The target was small ribosomal subunit protein bS18 from Nitrospirota: MVEEQRRRVIDDTTPVDWKNVEWLRKFLTEHGRILPRRLTGNSWQRQREIARAIKRARHMALLPFGGRLNADRNRI

The starting antibody Fv, with its heavy (HC) and light (LC) chains each numbered sequentially, was: VH: QVQLVQSGAEVKKPGASVKVSCKASGYNFEDNLIHWVRQAPGQGLEWMGRIIINLNKTKYAPRLQDRVTMTRDTSTSTVYMELSSLRSEDTAVYYCARNFFTPMDYWGQGTTVTVSS VL: DVVMTQSPLSLPVTLGQPASISCKSSQSLEDDTGDNMLNWFQQRPGQSPRRLIYEASERSSGVPDRFSGSGSGTDFTLKISRVEAEDVGVYYCMQSLVAVQTFGQGTRLEIK

Predicted starting complex, target first:
Amino acid sequence: MVEEQRRRVIDDTTPVDWKNVEWLRKFLTEHGRILPRRLTGNSWQRQREIARAIKRARHMALLPFGGRLNADRNRI
Amino acid sequence: QVQLVQSGAEVKKPGASVKVSCKASGYNFEDNLIHWVRQAPGQGLEWMGRIIINLNKTKYAPRLQDRVTMTRDTSTSTVYMELSSLRSEDTAVYYCARNFFTPMDYWGQGTTVTVSS
Amino acid sequence: DVVMTQSPLSLPVTLGQPASISCKSSQSLEDDTGDNMLNWFQQRPGQSPRRLIYEASERSSGVPDRFSGSGSGTDFTLKISRVEAEDVGVYYCMQSLVAVQTFGQGTRLEIK
Repeated sequence: MVEEQRRRVIDDTTPVDWKNVEWLRKFLTEHGRILPRRLTGNSWQRQREIARAIKRARHMALLPFGGRLNADRNRI
Repeated sequence: QVQLVQSGAEVKKPGASVKVSCKASGYNFEDNLIHWVRQAPGQGLEWMGRIIINLNKTKYAPRLQDRVTMTRDTSTSTVYMELSSLRSEDTAVYYCARNFFTPMDYWGQGTTVTVSS
Repeated sequence: DVVMTQSPLSLPVTLGQPASISCKSSQSLEDDTGDNMLNWFQQRPGQSPRRLIYEASERSSGVPDRFSGSGSGTDFTLKISRVEAEDVGVYYCMQSLVAVQTFGQGTRLEIK
């Protein structure tokens, strides 16, 4: 059991949907970067699906692109 | 077949407004984002703004923010761009362009707007 | 605003020869996954623009493989391996990393 940071296990039955912005935000850091699998607890396949959905949402201006050097990335 | 069909050419006087339409077909209108881009005669492309269809949320180029409005009508799969307080330098071809996971993959045919006294 | 600077602005080329267009941005276009949000468009005389390349190097559907994009960060290049008559037109780069999107000035490609 990892004591310092618990894995986030977000409902394994929720369909991965690029439009479900509030659910997808759970897999982003405060700076909008995609959380690594070790912190989310997802299977490898589910992590790829979530990352793809986040990328799609970013391109549709629903989520900001990750990074600390561009404040405009946090505005939709 | 994805298609963006724009309204016809307009001739306006300075100080008037123009409203250009862009009707989408062949795809799920609400799951998209529409950009507006204009091109003055002999000049390059200028991004005017975009609207996120399902959120009805807009972002405009700072130079045009005070004069441009973008709206949509989901029942007719149509977006609108309205530019007010027209000046001669607003004479241009106005394009709508679709963004579906990648920017501006399909473009409308363009609408010529001529502003002259 | 992110400033996009193209060079050259005018590019006369001999039919069948290669062509290369440079685009430089005032800030990095790279996202947290390593993708570069740089796009290339072609506008033939009298036509609407057509997207050639997205994500710096990905060809759009129906674009011939003689067109290729490369580069990362702030420096990008569009190459045409062998210029054909139908390639005449103006080429634009555009960044799509930030909400306010911006185009380069355009490069006019002509057959000499």

Every structure and every effect on binding here came from computation, not from experiment.

The first step was L to F at LC position 97, in CDR-L3. Taken on its own, it appeared to favor predicted binding. Leucine had touched target F65 and R73, while phenylalanine kept only F65, perhaps as a better aromatic partner. Elsewhere, LC D31 gained a salt bridge to target R58, LC D32 a backbone hydrogen bond to target G66, and HC I52 a contact with target L62. This variant became the template, the design on which further mutations were made.

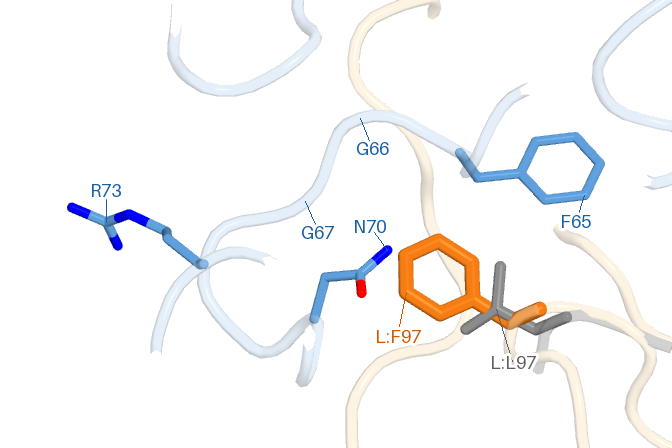
L to F at LC position 97, with the old side chain gray, the new one orange, and target residues including F65 and R73 blue. Here and below, any dashes link polar atoms that lie close in one sampled model; the text follows the consensus of the predictions, so the two can differ.

With D to E at LC position 31, in CDR-L1, predicted affinity went down. Both acids paired with target R58 and lay against target F65, so the contacts did not explain the cost of the extra methylene. Aspartate stayed.

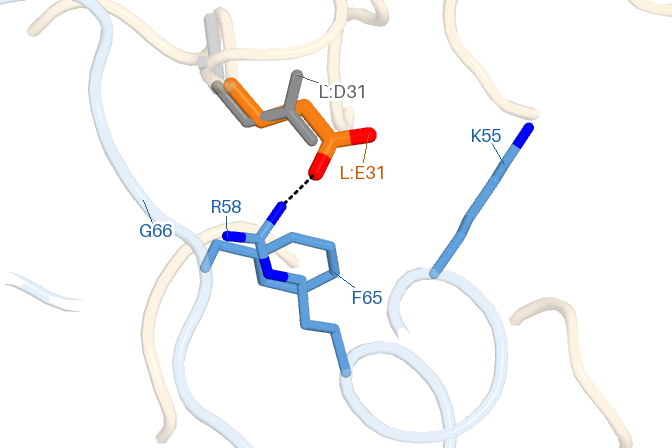
D to E at LC position 31, with target R58 and F65.

Next came I to L at HC position 52, in CDR-H2, which neither helped nor hurt computed binding. Isoleucine reached target A61 and L62, but leucine only L62, and HC L55 lost its own contact there. Those contacts seemed to matter little, and the template was unchanged.

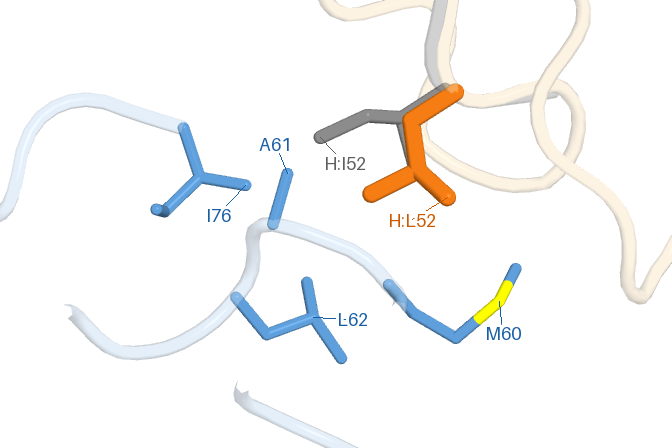
I to L at HC position 52, with target A61 and L62.

Engineered into the template, F to Y at HC position 101, in CDR-H3, loosened modelled binding. Phenylalanine had nestled against target W18, R56 and M60. Tyrosine held only R56, and LC D31 lost its salt bridge. The hydroxyl probably suited this largely nonpolar patch poorly, and phenylalanine remained.

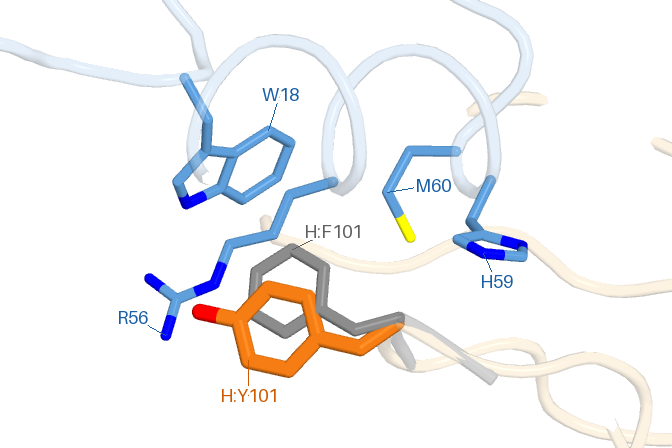
F to Y at HC position 101, with target W18, R56 and M60.

In the model, E to Y at LC position 55, in CDR-L2, rendered the binder far less sticky. Tyrosine preserved the packing and hydrogen bond with target H59, but gave up the salt bridge to target K55. That lost charge pair was the likely cause, although HC I52 also left target L62 and LC D31 left target F65. Glutamate was retained.

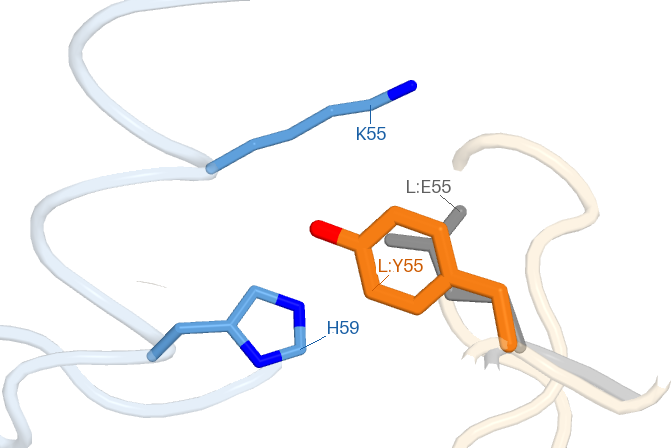
E to Y at LC position 55, with target K55 and H59.

For the binder carrying N to F at HC position 54, in CDR-H2, predicted association was favored over the template. Asparagine had only grazed target K19, whereas the ring spread across W18, K19 and L62. Covering that surface plausibly outweighed the loss of the contact between HC L55 and target L62. The mutation was carried forward.

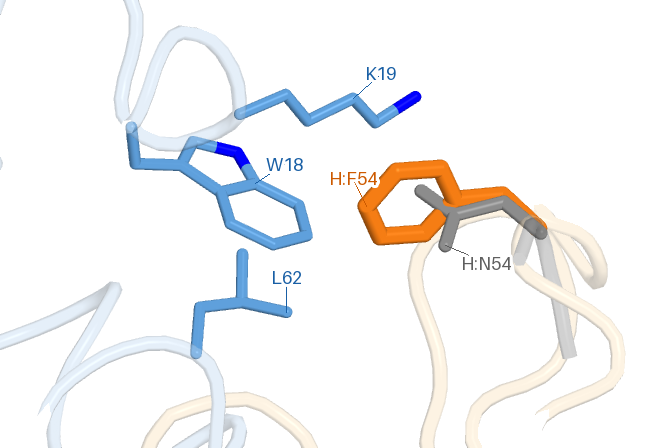
N to F at HC position 54, with target W18, K19 and L62.

By itself, D to W at HC position 31, in CDR-H1, appeared to disfavor modelled binding. Tryptophan touched target W18 and K19 but could not replace aspartate's salt bridge to the lysine. It may also have crowded its neighbors, since HC F54 lost target W18 and K19, and HC I52 lost target L62. It was set aside.

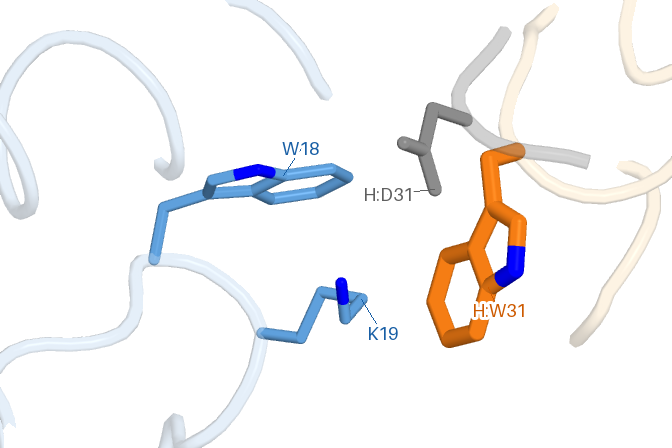
D to W at HC position 31, with target W18 and K19.

When I to L at HC position 52 returned, now alongside HC F54, predicted affinity stayed about the same. Leucine again kept target L62 and released A61, suggesting that either branched shape could serve. The template kept isoleucine.

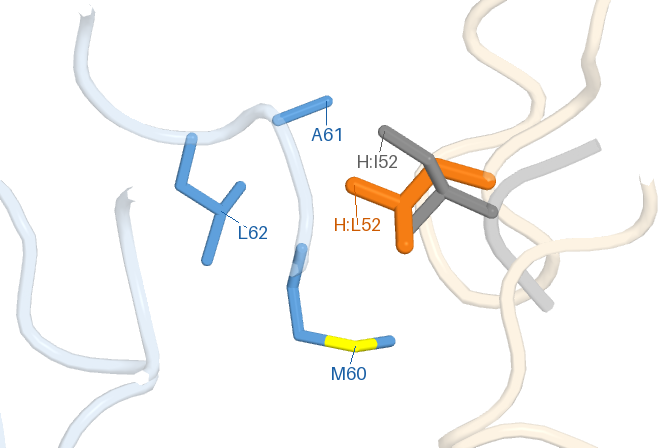
I to L at HC position 52, with target M60, A61 and L62.

Binding was then computed for M to F at LC position 37, in CDR-L1, which hurt it badly. Both residues lay against target H59 and F65, and the only loss was between HC I52 and target A61. That hardly explained so large a drop, though a rigid ring may have fitted less well than flexible methionine, which stayed.

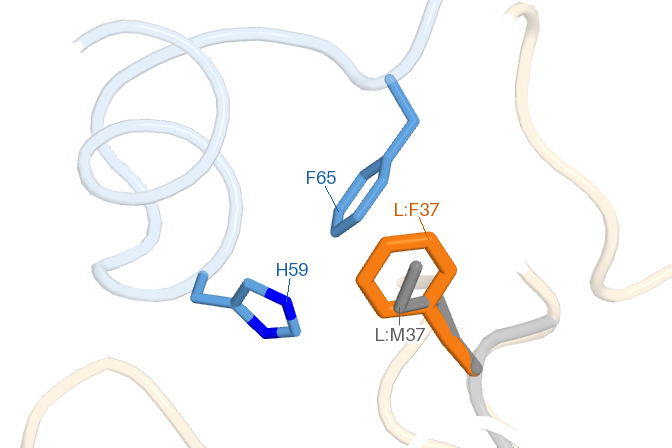
M to F at LC position 37, with target H59 and F65.

Built into the template, N to S at HC position 32, in CDR-H1, tightened predicted binding. Neither side chain did more than brush target M60, but HC P103 now settled against target H59. The benefit was probably indirect, with the smaller residue letting CDR-H3 sit closer. Serine joined the template.

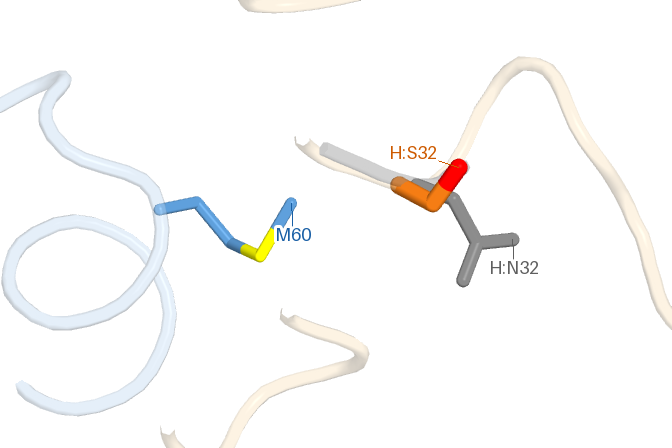
N to S at HC position 32, with target M60.

The step from F to W at LC position 97 left the modelled binder about as sticky as before. Tryptophan kept target F65 and also reached R68, apparently adding little to what one aromatic ring already provided. It was not adopted.

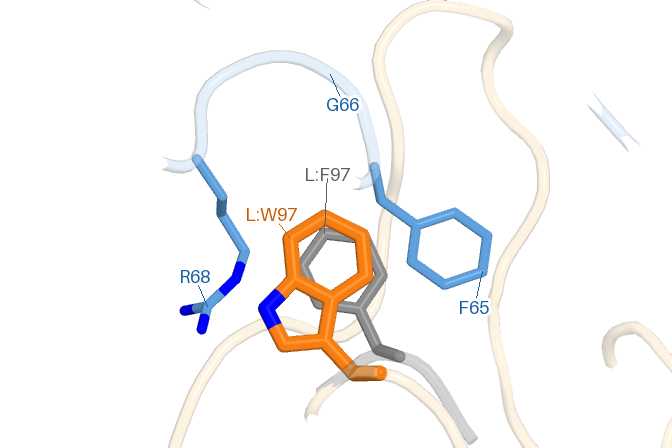
F to W at LC position 97, with target F65 and R68.

With P to Q at HC position 103, in CDR-H3, computed association was on par with the template. Proline's packing against target H59 gave way to hydrogen bonds with its backbone and side chain, while LC D32 gained contacts with target G66. The cost of stripping water from glutamine may have cancelled those gains. Proline remained.

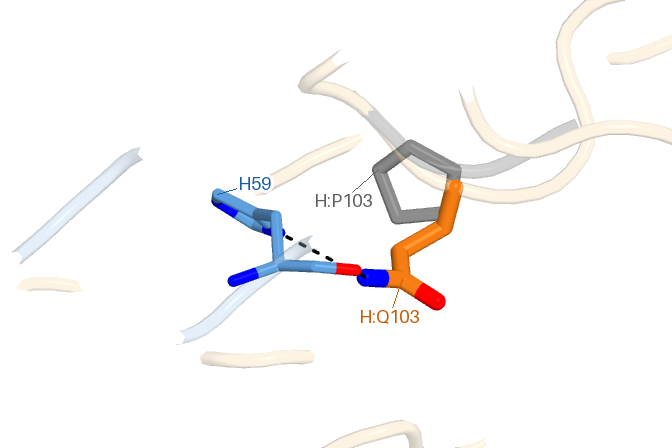
P to Q at HC position 103, with target H59.

Taken alone, F to Q at LC position 97 appeared to disfavor predicted binding strongly. Glutamine still met target F65, but LC D31 no longer did. A polar amide was presumably a poor substitute for either aromatic side chain against that ring, and the template kept phenylalanine.

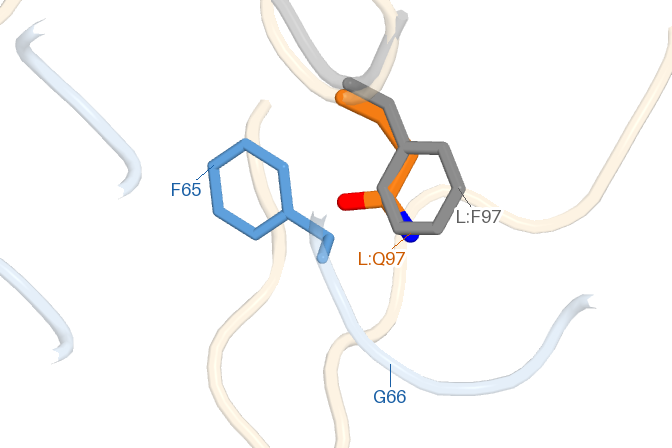
F to Q at LC position 97, with target F65 and G66.

For F to D at HC position 54, predicted affinity fell. Contact with target W18, K19 and L62 shrank to a glancing touch on K19, with no salt bridge despite the opposite charges. As with asparagine, a short polar group seemed unable to cover this patch. The ring stayed.

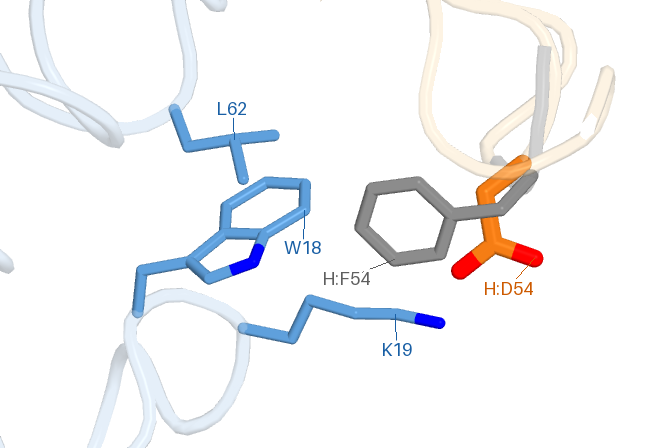
F to D at HC position 54, with target W18, K19 and L62.

Binding was evaluated for L to F at HC position 33, in CDR-H1, which was predicted to hurt it greatly. The ring kept leucine's contact with target M60 and added A61, but HC P103 came away from target H59. The extra bulk may have wedged the surfaces apart, and leucine was retained.

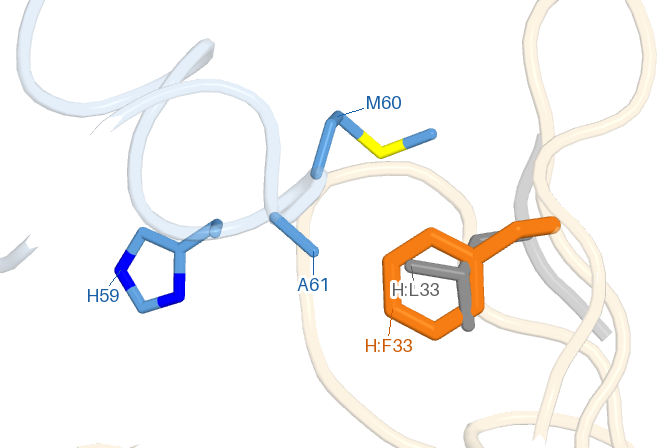
L to F at HC position 33, with target H59, M60 and A61.

Introduced into the template, R to K at HC position 50, in CDR-H2, weakened computed binding. Arginine had hydrogen-bonded to the backbone of target I76 in the starting design, but by now only skimmed A61 and I76. Lysine skimmed A61 alone, while LC D32 gained contact with target G66. These small shifts offered no clear explanation, and arginine stayed.

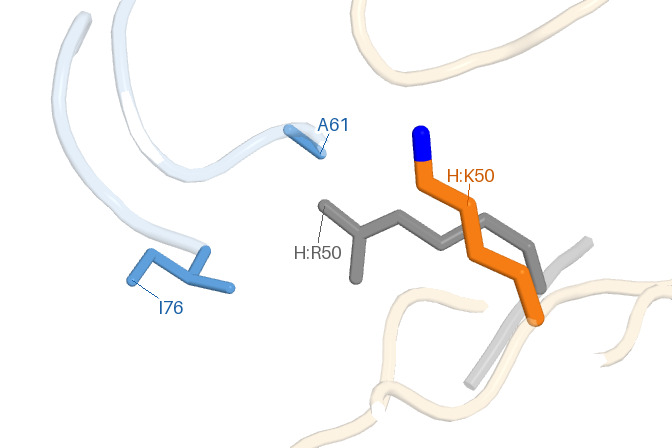
R to K at HC position 50, with target A61 and I76.

The mutation K to I at HC position 59, also in CDR-H2, made the binder less sticky in the model. Lysine had no consistent partner, whereas isoleucine rested against target I76. The added contact did not account for the decline, and the mutation was dropped.

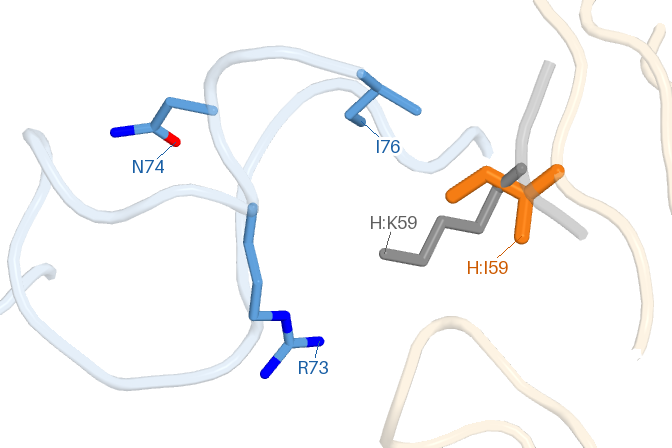
K to I at HC position 59, with target R73, N74 and I76.

For the binder carrying F to M at HC position 100, in CDR-H3, predicted association roughly matched the template. Both residues sat at the fringe of target M60, which may explain the tolerance, even though HC P103 lost target H59. The template stood.

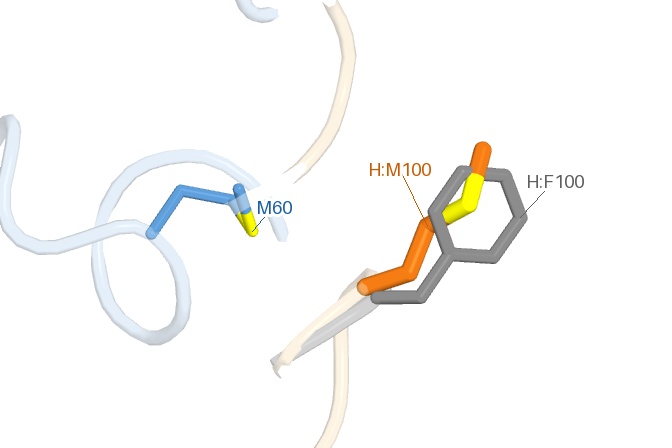
F to M at HC position 100, with target M60.

The best design in the series combined L to F at LC position 97, N to F at HC position 54 and N to S at HC position 32. It ranked far above the start in predicted binding, with moderate confidence in the modelled interface.

Its sequence was: VH: QVQLVQSGAEVKKPGASVKVSCKASGYNFEDSLIHWVRQAPGQGLEWMGRIIIFLNKTKYAPRLQDRVTMTRDTSTSTVYMELSSLRSEDTAVYYCARNFFTPMDYWGQGTTVTVSS VL: DVVMTQSPLSLPVTLGQPASISCKSSQSLEDDTGDNMLNWFQQRPGQSPRRLIYEASERSSGVPDRFSGSGSGTDFTLKISRVEAEDVGVYYCMQSFVAVQTFGQGTRLEIK

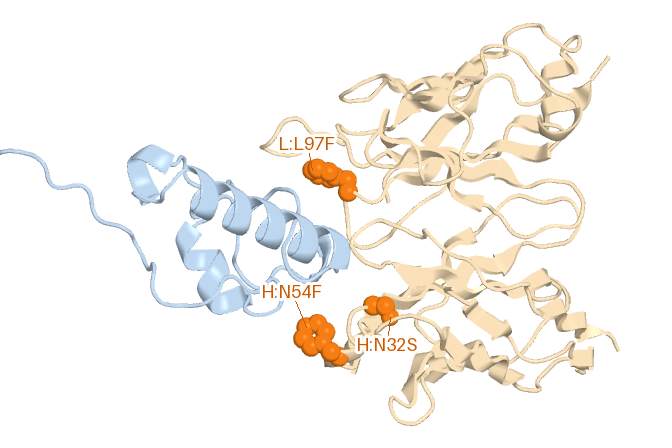
The final complex, with the target pale blue, the binder pale orange, and side chains that differ from the start as orange spheres.

So what did this target want? The predictions favored aromatic rings on its hydrophobic patches: phenylalanine or tryptophan at LC 97 against target F65, and phenylalanines at HC 54 and 101 around target W18, M60 and L62. They also favored acids facing its basic residues, with HC D31 at target K19, LC E55 at target K55, and aspartate over glutamate at LC 31. LC D32 and D35 added salt bridges, and HC N99 a hydrogen bond to the backbone of target H59, though none of these was varied.

Around target H59 and M60, the predictions preferred modest size: methionine at LC 37, leucine at HC 33 and serine at HC 32. They also favored keeping HC R50 and K59. What they disfavored was trading a salt bridge for a ring, adding polarity to the aromatic contacts, or adding bulk where a slimmer side chain already fitted.